The target is a YdaS family helix-turn-helix protein from Variovorax paradoxus.

Target sequence: MEHRNELTPRAALDRAIDAAGGKTSLMRKLNERGHEVNSHNTISQWQINGTPEKYCPDIEDLTGVRCELLSPKTNWSVLRGPKRRNRQQQVA

Starting nanobody, numbered sequentially along the chain: QVQLVESGGGLVQPGGSLRLSCAASGITIEDDSIGWYRQAPGKQRELVARSYLHGRDKYADSVKGRFTISRDNDKSTVYLQMNSLKPEDTAVYYCNINRRPPGLGIATESWGQGTQVTVSS

Backbone model:
Amino acid sequence: MEHRNELTPRAALDRAIDAAGGKTSLMRKLNERGHEVNSHNTISQWQINGTPEKYCPDIEDLTGVRCELLSPKTNWSVLRGPKRRNRQQQVA
Amino acid sequence: QVQLVESGGGLVQPGGSLRLSCAASGITIEDDSIGWYRQAPGKQRELVARSYLHGRDKYADSVKGRFTISRDNDKSTVYLQMNSLKPEDTAVYYCNINRRPPGLGIATESWGQGTQVTVSS
């Protein structure tokens, strides 16, 4: 804890909440992406029970906090691969 | 400060096509997640399509198979090809970029001014 080699899942979520601008802001941003987070109390339950894996990719996209920190029990290898750096040729 | 400029909106008949462009002047976009949202009058803004840094793009269910997001990193531009347009696609379409700050801090979210798409008989 003192040496910052890793974050607990709770601490990772707390960082994500702060980066999003608070629980209400995180909820709104997730819902704009098609999620159904119905109150900030739901996010408070994640602080206790863990972040559900289905929200983690969008939380990472919104905040930079990695899925592996938010939900370490989940295999995230499907999200890890080369960056999308190639030119798209769809011009029509 | 990032400026996003959408273009390509307009009036089109049902079944028609439009191609939206979002130019992100003054930055490279290679390392950023960029997407398209829309807002119809009296409705909440909703995701249409998003190009993530890694992995697959995301689409709203209502547009899958009809819309395609793409990007040209050399031109710092993101496109939305919209085919088989329906009246329910009528909305203002916004480009959004979510840039991660270096080190600590709140993620920087930027929106364009929007481009109107109207699908009407």
């Amino acid at each position: 804890m003192e040496h910052r080699n890793e974050l607990t899942p709770r601490a990772a979520l707390d960082r994500a909440i702060d980066a999003a601008g608070g629980k209400t802001s995180l909820m709104r941003k997730l819902n704009e992406r098609g999620h159904e987070v119905n109150s900030h109390n739901t996010i408070s339950q994640w602080q206790i029970n863990g972040t559900p894996e289905k929200y983690c990719p969008d939380i990472e996209d919104l905040t930079g906090v990695r899925c592996e920190l938010l939900s370490p029990k989940t295999n995230w290898s499907v999200l890890r691969g080369p960056k999308r750096r190639n030119r798209q040729q769809q011009v029509a | 400060q990032v400026q996003l400029v959408e273009s390509g909106g307009g009036l089109v008949q049902p079944g028609g096509s439009l191609r939206l462009s979002c130019a992100a002047s003054g930055i490279t976009i290679e390392d950023d997640s960029i997407g398209w949202y829309r807002q119809a009058p009296g409705k909440q803004r909703e995701l249409v399509a998003r190009s993530y840094l890694h992995g697959r793009d995301k689409y709203a269910d209502s547009v899958k198979g009809r819309f395609t997001i793409s990007r040209d990193n050399d031109k710092s531009t993101v496109y939305l090809q919209m085919n088989s347009l329906k009246p329910e696609d009528t909305a203002v379409y916004y480009c959004n970029i979510n840039r991660r700050p270096p080190g600590l801090g709140i993620a920087t979210e930027s929106w364009g001014q929007g481009t109107q798409v109207t699908v009407s008989s």

All structures and binding outcomes described here came from computation, not from measurement.

## Step 1: L53I

L53I changed a binder CDR2 residue that made a backbone-to-backbone hydrogen bond with target R84. The substitution was predicted to be neutral, so the starting sequence remained the working design. I53 only grazed R84, which suggested that the hydrogen bond mattered little.

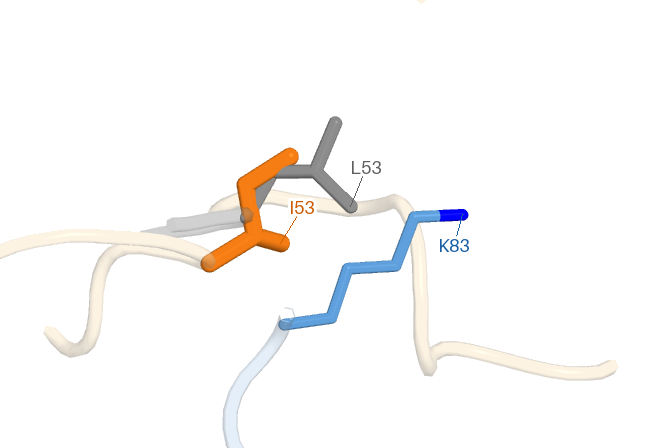
L53I near target K83, with the old side chain in gray, the new one in orange and target residues in blue. Only one of the repeated predictions is pictured each time, with dashes for its possible hydrogen bonds; the text counts only contacts that most of the models share.

## Step 2: I106V

In the binder's CDR3, I106 rested against target A19, and I106V shortened it by one carbon. Predicted binding was essentially unchanged, and the isoleucine stayed. V106 hardly reached A19, while binder R100 gained a hydrogen bond to the backbone of target T63 and binder H54 left target K83. These small changes may have cancelled out.

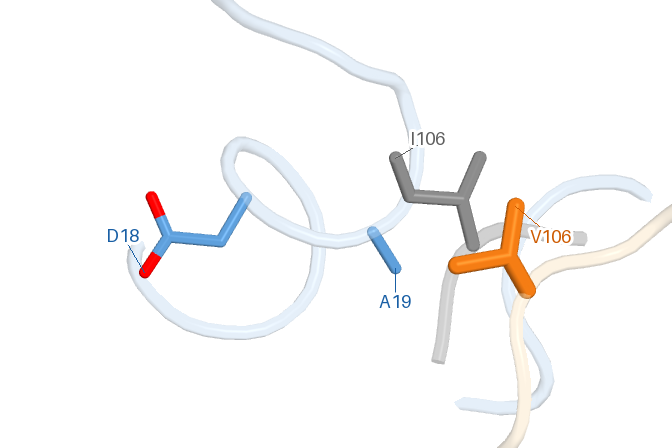
I106V beside target D18 and A19.

## Step 3: R56Q and N98R

This step paired R56Q, at a CDR2 position without stable target contacts, with N98R in CDR3. Binder N98 had hydrogen-bonded to the backbone of target D61 and leaned on target L62. The predicted effect was strongly negative, and both were dropped. The complex could not be modelled reliably. A long arginine may not have fitted where the compact asparagine sat, though R56Q could also have contributed.

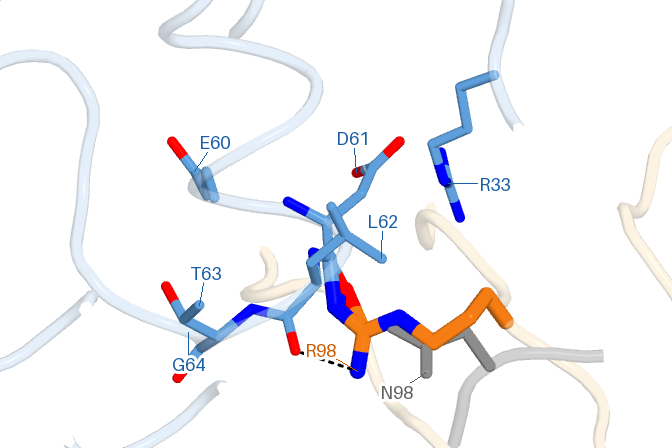
N98R with target R33, E60, D61, L62, T63 and G64.

## Step 4: G105K

G105K added a long, charged side chain to a CDR3 glycine that had no regular partner on the target. The variant scored level with the working design and was not adopted. K105 found no partner either, and probably stayed in solvent.

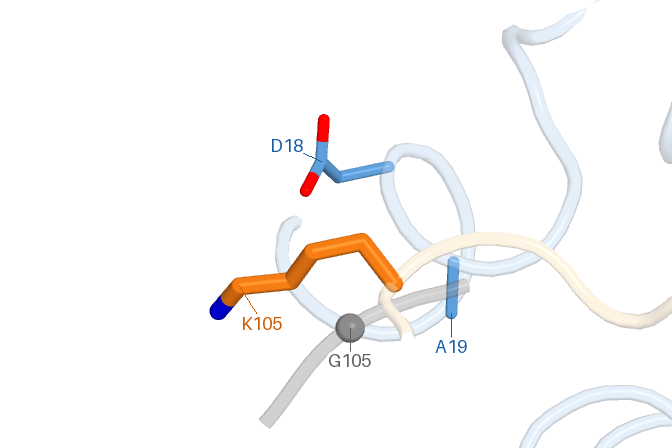
G105K near target D18 and A19.

## Step 5: Y52N and A107S

Binder Y52, in CDR2, hydrogen-bonded to target D58 and lay against D61, while binder A107, in CDR3, brushed target L62 and T63. Together, Y52N and A107S were predicted to diminish binding, and neither was kept. No dependable pose emerged. Asparagine may have been too short to replace the tyrosine's contacts, but its effect could not be separated from the serine's.

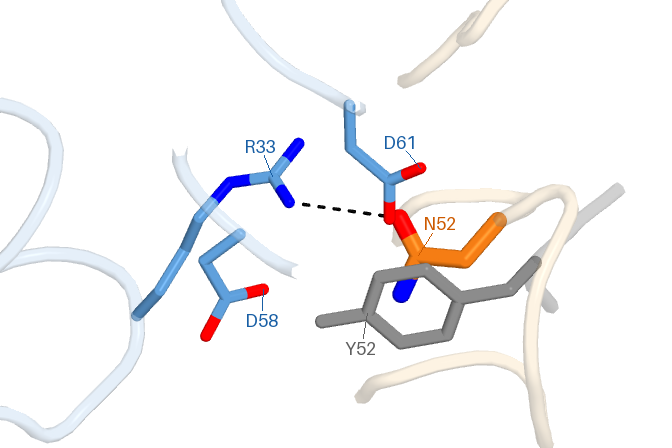
Y52N with target R33, D58 and D61.

## Step 6: Y52R and R56P

Y52R replaced the same tyrosine next to target D58 and D61, and R56P replaced the binder arginine that lacked stable contacts. The pair was predicted to bind much more tightly and became the working design.

In a shifted pose, R52 formed a salt bridge with D58 and still lay against D61, whereas P56 stayed off the target. Binder H54 left target K83, and binder E109 moved away from the like charge of target E32. A long cation plausibly suited the two aspartates better than tyrosine did. Proline may also have stiffened CDR2, so the credit belonged to the pair.

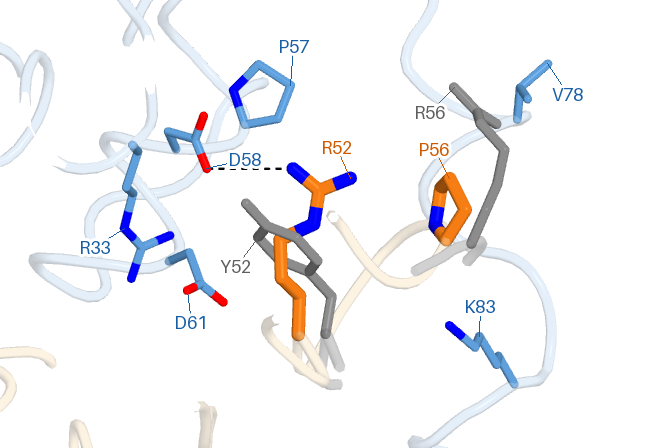
Y52R and R56P with target R33, P57, D58, D61, V78 and K83.

## Step 7: L53Y and G55Q

L53Y and G55Q both enlarged CDR2 residues. In the working design, L53 just reached target D61, and G55 shared a backbone hydrogen bond with target L79. The combination was predicted to be highly deleterious and was discarded. Without a trustworthy pose, the cause was unclear; the tyrosine may have crowded the loop, or the polar glutamine may have been a poor neighbor for L79.

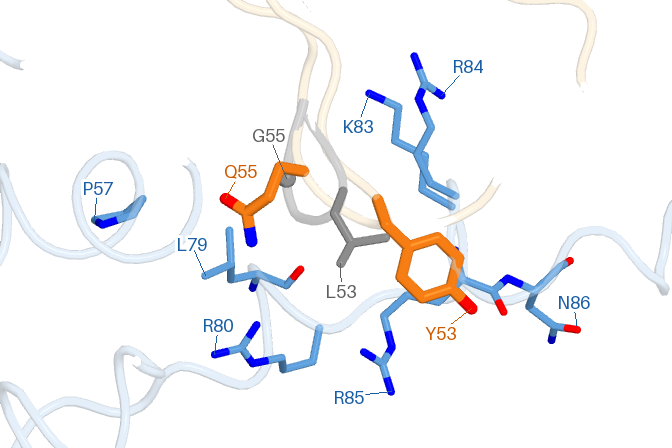
L53Y and G55Q laid onto the earlier design's pose, with target P57, L79, R80 and K83 through N86.

## Step 8: E30K and R52K

E30K reversed a CDR1 charge that made no lasting target contact, and R52K replaced the arginine engaging target D58 and D61. This variant scored far below the working design and was set aside.

K30 made no lasting contact either. K52 kept the D58 salt bridge and gained a hydrogen bond from its backbone to target K83, but no longer lay against D61. The pose moved, and binder E109 lost a salt bridge it had acquired with target K29. Lysine may have been an incomplete stand-in for arginine, although the charge reversal confounded the comparison.

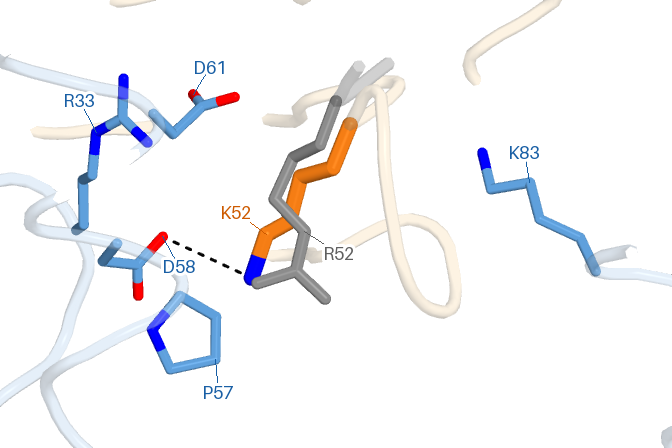
R52K with target R33, P57, D58, D61 and K83.

## Step 9: E30D and R52L

Next, E30D shortened the non-contacting binder glutamate, and R52L removed the charge paired with target D58. The pair was predicted to bind more weakly, leaving the working design as it was.

D30 remained off the target, and L52 touched target D61 without any salt bridge. As the pose shifted, binder R100 approached the like charge of target R66, and binder R50 stopped resting on target R33. Losing the ion pair was the likeliest cause, though it was not tested alone.

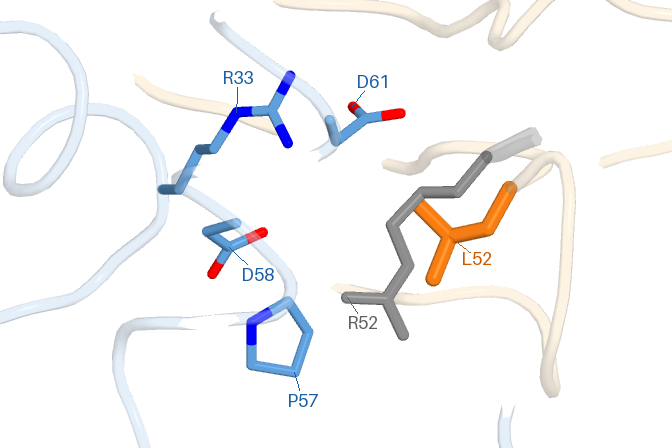
R52L with target R33, P57, D58 and D61.

## Step 10: L53A and H54Y

L53A trimmed the binder leucine that skimmed target D61. Beside it, H54Y replaced a histidine that hydrogen-bonded to target E60 and R80 and contacted L79. The predicted effect was sharply negative, and neither substitution was carried forward.

A53 had no stable contact, and Y54 lay against target L79 and K83 without the histidine's hydrogen bonds. In the altered pose, binder N98 engaged target R33 and D61, and binder R100 paired with target E60, but binder R52 came off D61. The new contacts apparently did not compensate for those lost in CDR2.

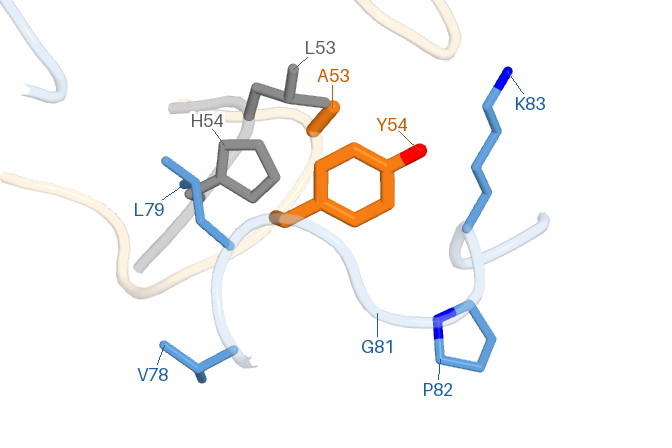
H54Y and L53A, with the old binder laid onto the new pose, beside target V78, L79, G81, P82 and K83.

## Step 11: A107D

A107D put a negative charge on the CDR3 alanine that lightly touched target L62 and T63. It was predicted to diminish binding greatly and was rejected.

D107 did form a salt bridge with target K29, but binder E109 lost its own bridge to that lysine and ended up near target E32. The pose shift also took binder H54 off target L79, while easing a like-charge approach between binder R45 and target R28. The aspartate seemed to have traded one ion pair for another while adding repulsion.

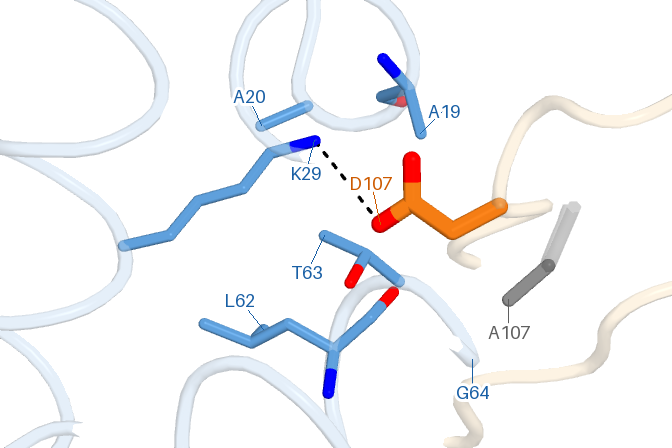
A107D with target A19, A20, K29, L62, T63 and G64.

## Step 12: G55I and R100N

Binder G55 had its backbone hydrogen bond to target L79, and binder R100 hydrogen-bonded to the backbones of target E60 and D61. With G55I and R100N, the design scored below the working design, and both were dropped.

I55 sat against L79, while N100 kept only the E60 bond and touched target G64. The pose shifted, giving binder R52 a salt bridge with target D61 and bringing binder H54 onto target G81. Either a poorly fitting branched residue at 55 or the shorter reach at 100 could have been responsible.

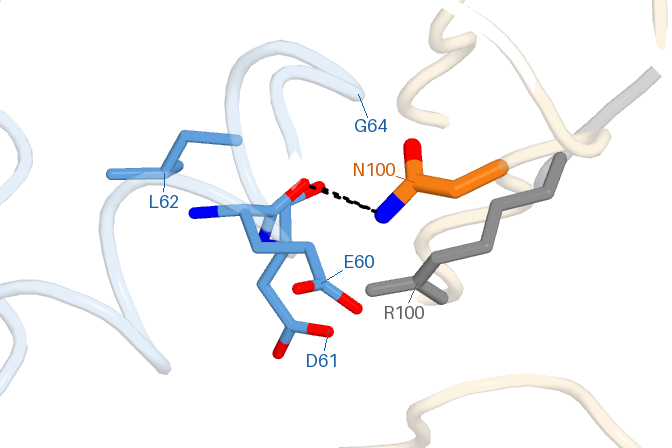
R100N, with the old binder laid onto the new pose, beside target E60, D61, L62 and G64.

## Step 13: D57S

D57S removed a CDR2 charge that had paired with target R84 at the start but had no stable contact in the working design. The substitution was predicted to be deleterious, so D57 stayed.

S57 made no stable contact either. The pose shifted, pulling binder framework residues Y37 and R45 off target E32 and moving R45 away from target R28. Contacts at position 57 itself did not explain this result.

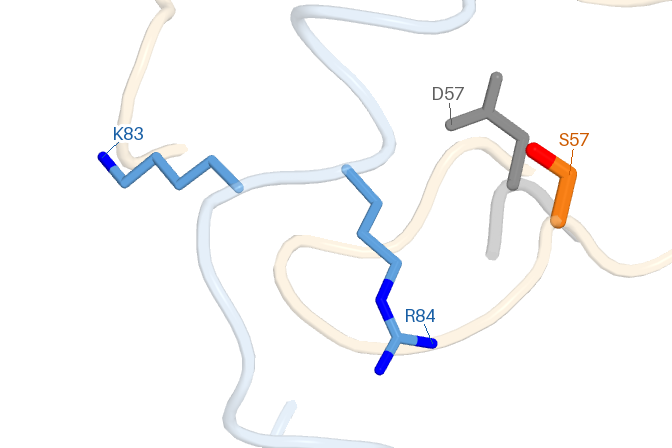
D57S near target K83 and R84.

## Step 14: G105L

G105L placed a hydrophobic side chain on the non-contacting CDR3 glycine. Its predicted effect was negative, and the glycine was retained. L105 made only glancing contact with target R15, D18 and A19 in a shifted pose. Since lysine had been tolerated here, the likely problem was a greasy residue with nowhere to bury itself, rather than the loss of glycine.

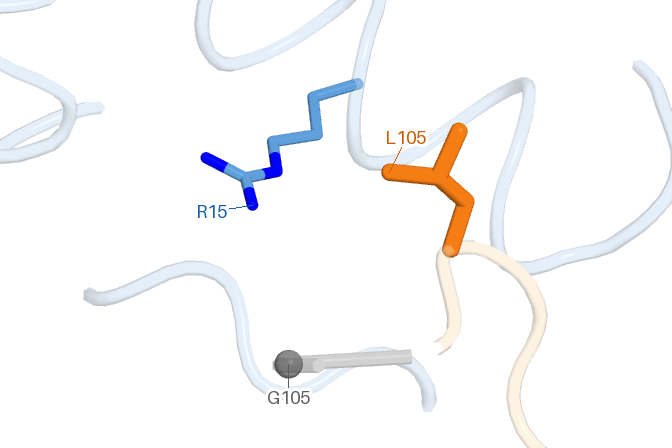
G105L, with the old binder laid onto the new pose, near target R15.

## Step 15: G55F

G55F added an aromatic ring to the binder glycine whose backbone bonded to target L79. It was predicted to boost binding and joined the working design.

The pose adjusted, and F55 nestled against target P57, C67, W76, L79 and R80, while binder H54 gave up its contact with L79. The ring probably covered a largely hydrophobic patch that glycine could not fill. Glutamine and isoleucine may have matched that patch less well, but each had been tested only alongside another substitution.

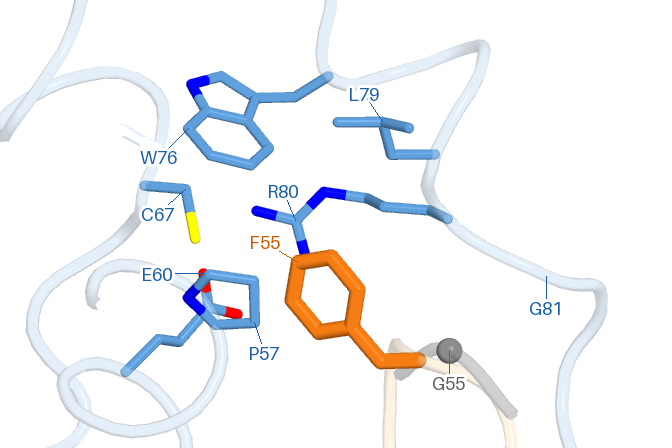
G55F with target P57, E60, C67, W76, L79, R80 and G81.

## Step 16: R52K

R52K was now tried alone, replacing the binder arginine that paired with target D58 and lay against D61. The variant was predicted to bind more weakly, so arginine stayed.

K52 formed salt bridges with target E60 and D61 instead, and touched P57 and D61. Binder R50 took over D58, and binder S33 and H54 gained contacts with target D61 and R80, respectively. However, the shift pulled binder F55 off target C67 and L79. Both lysine variants had moved the pose, suggesting that arginine's reach and flat guanidinium group mattered as well as its charge.

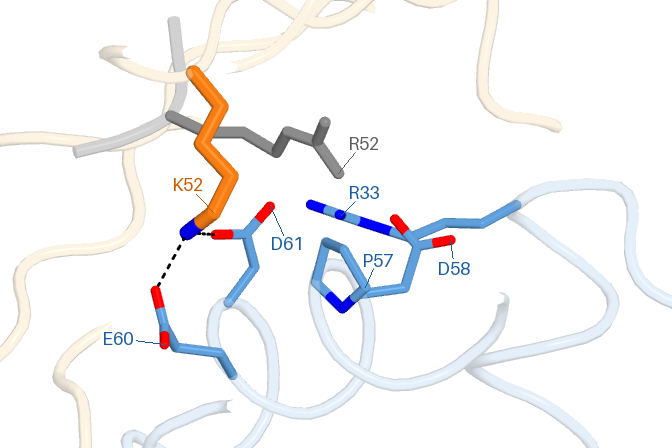
R52K with target R33, P57, D58, E60 and D61.

## Step 17: N98K

N98K lengthened a binder residue that by now only brushed target R33, D61 and L62. It scored far below the working design and was not kept. K98 rested on L62 and found no salt bridge. Together with the earlier N98R variant, this suggested that a long cation fitted poorly here, perhaps because target R33 was close.

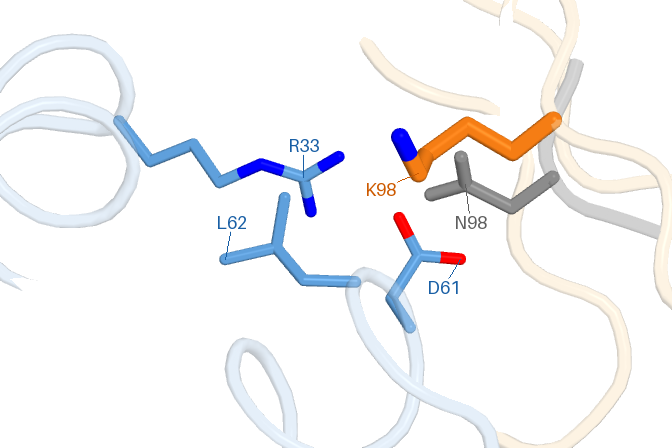
N98K with target R33, D61 and L62.

## What the predictions favor

The best design carried Y52R, G55F and R56P. It had a confidently modelled interface and was predicted to bind much more tightly than the starting nanobody.

Final sequence: QVQLVESGGGLVQPGGSLRLSCAASGITIEDDSIGWYRQAPGKQRELVARSRLHFPDKYADSVKGRFTISRDNDKSTVYLQMNSLKPEDTAVYYCNINRRPPGLGIATESWGQGTQVTVSS

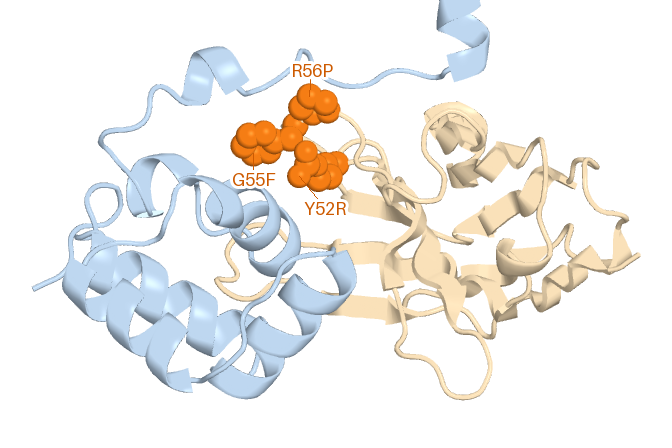
The final complex, with the target in pale blue, the binder in pale orange and side chains that differ from the start as orange spheres.

The predictions favor a binder that meets target D58 and D61 with positive charge, supplied here by R50, R52 and K58 and supported by a hydrogen bond from binder S33. At position 52, arginine is preferred even over lysine. They also favor an aromatic ring at binder position 55, covering the target patch around P57, C67, W76 and L79. Proline at 56 accompanied the largest gain but was never tested alone.

Around that core, binder D57 paired with target R84 and R87, binder E109 paired with target K29, and binder R100 hydrogen-bonded to the backbone of target T63. Framework residues Y37, R45 and L47 held target E32 and R33, though they were never varied.

The predictions argue against long cations at binder position 98, aspartate at 107, leucine at 105 and serine at 57. Replacing H54 or R100 also looked risky, on the weaker evidence of paired substitutions. A new salt bridge was no guarantee of a predicted gain when the pose shifted and gave up contacts elsewhere.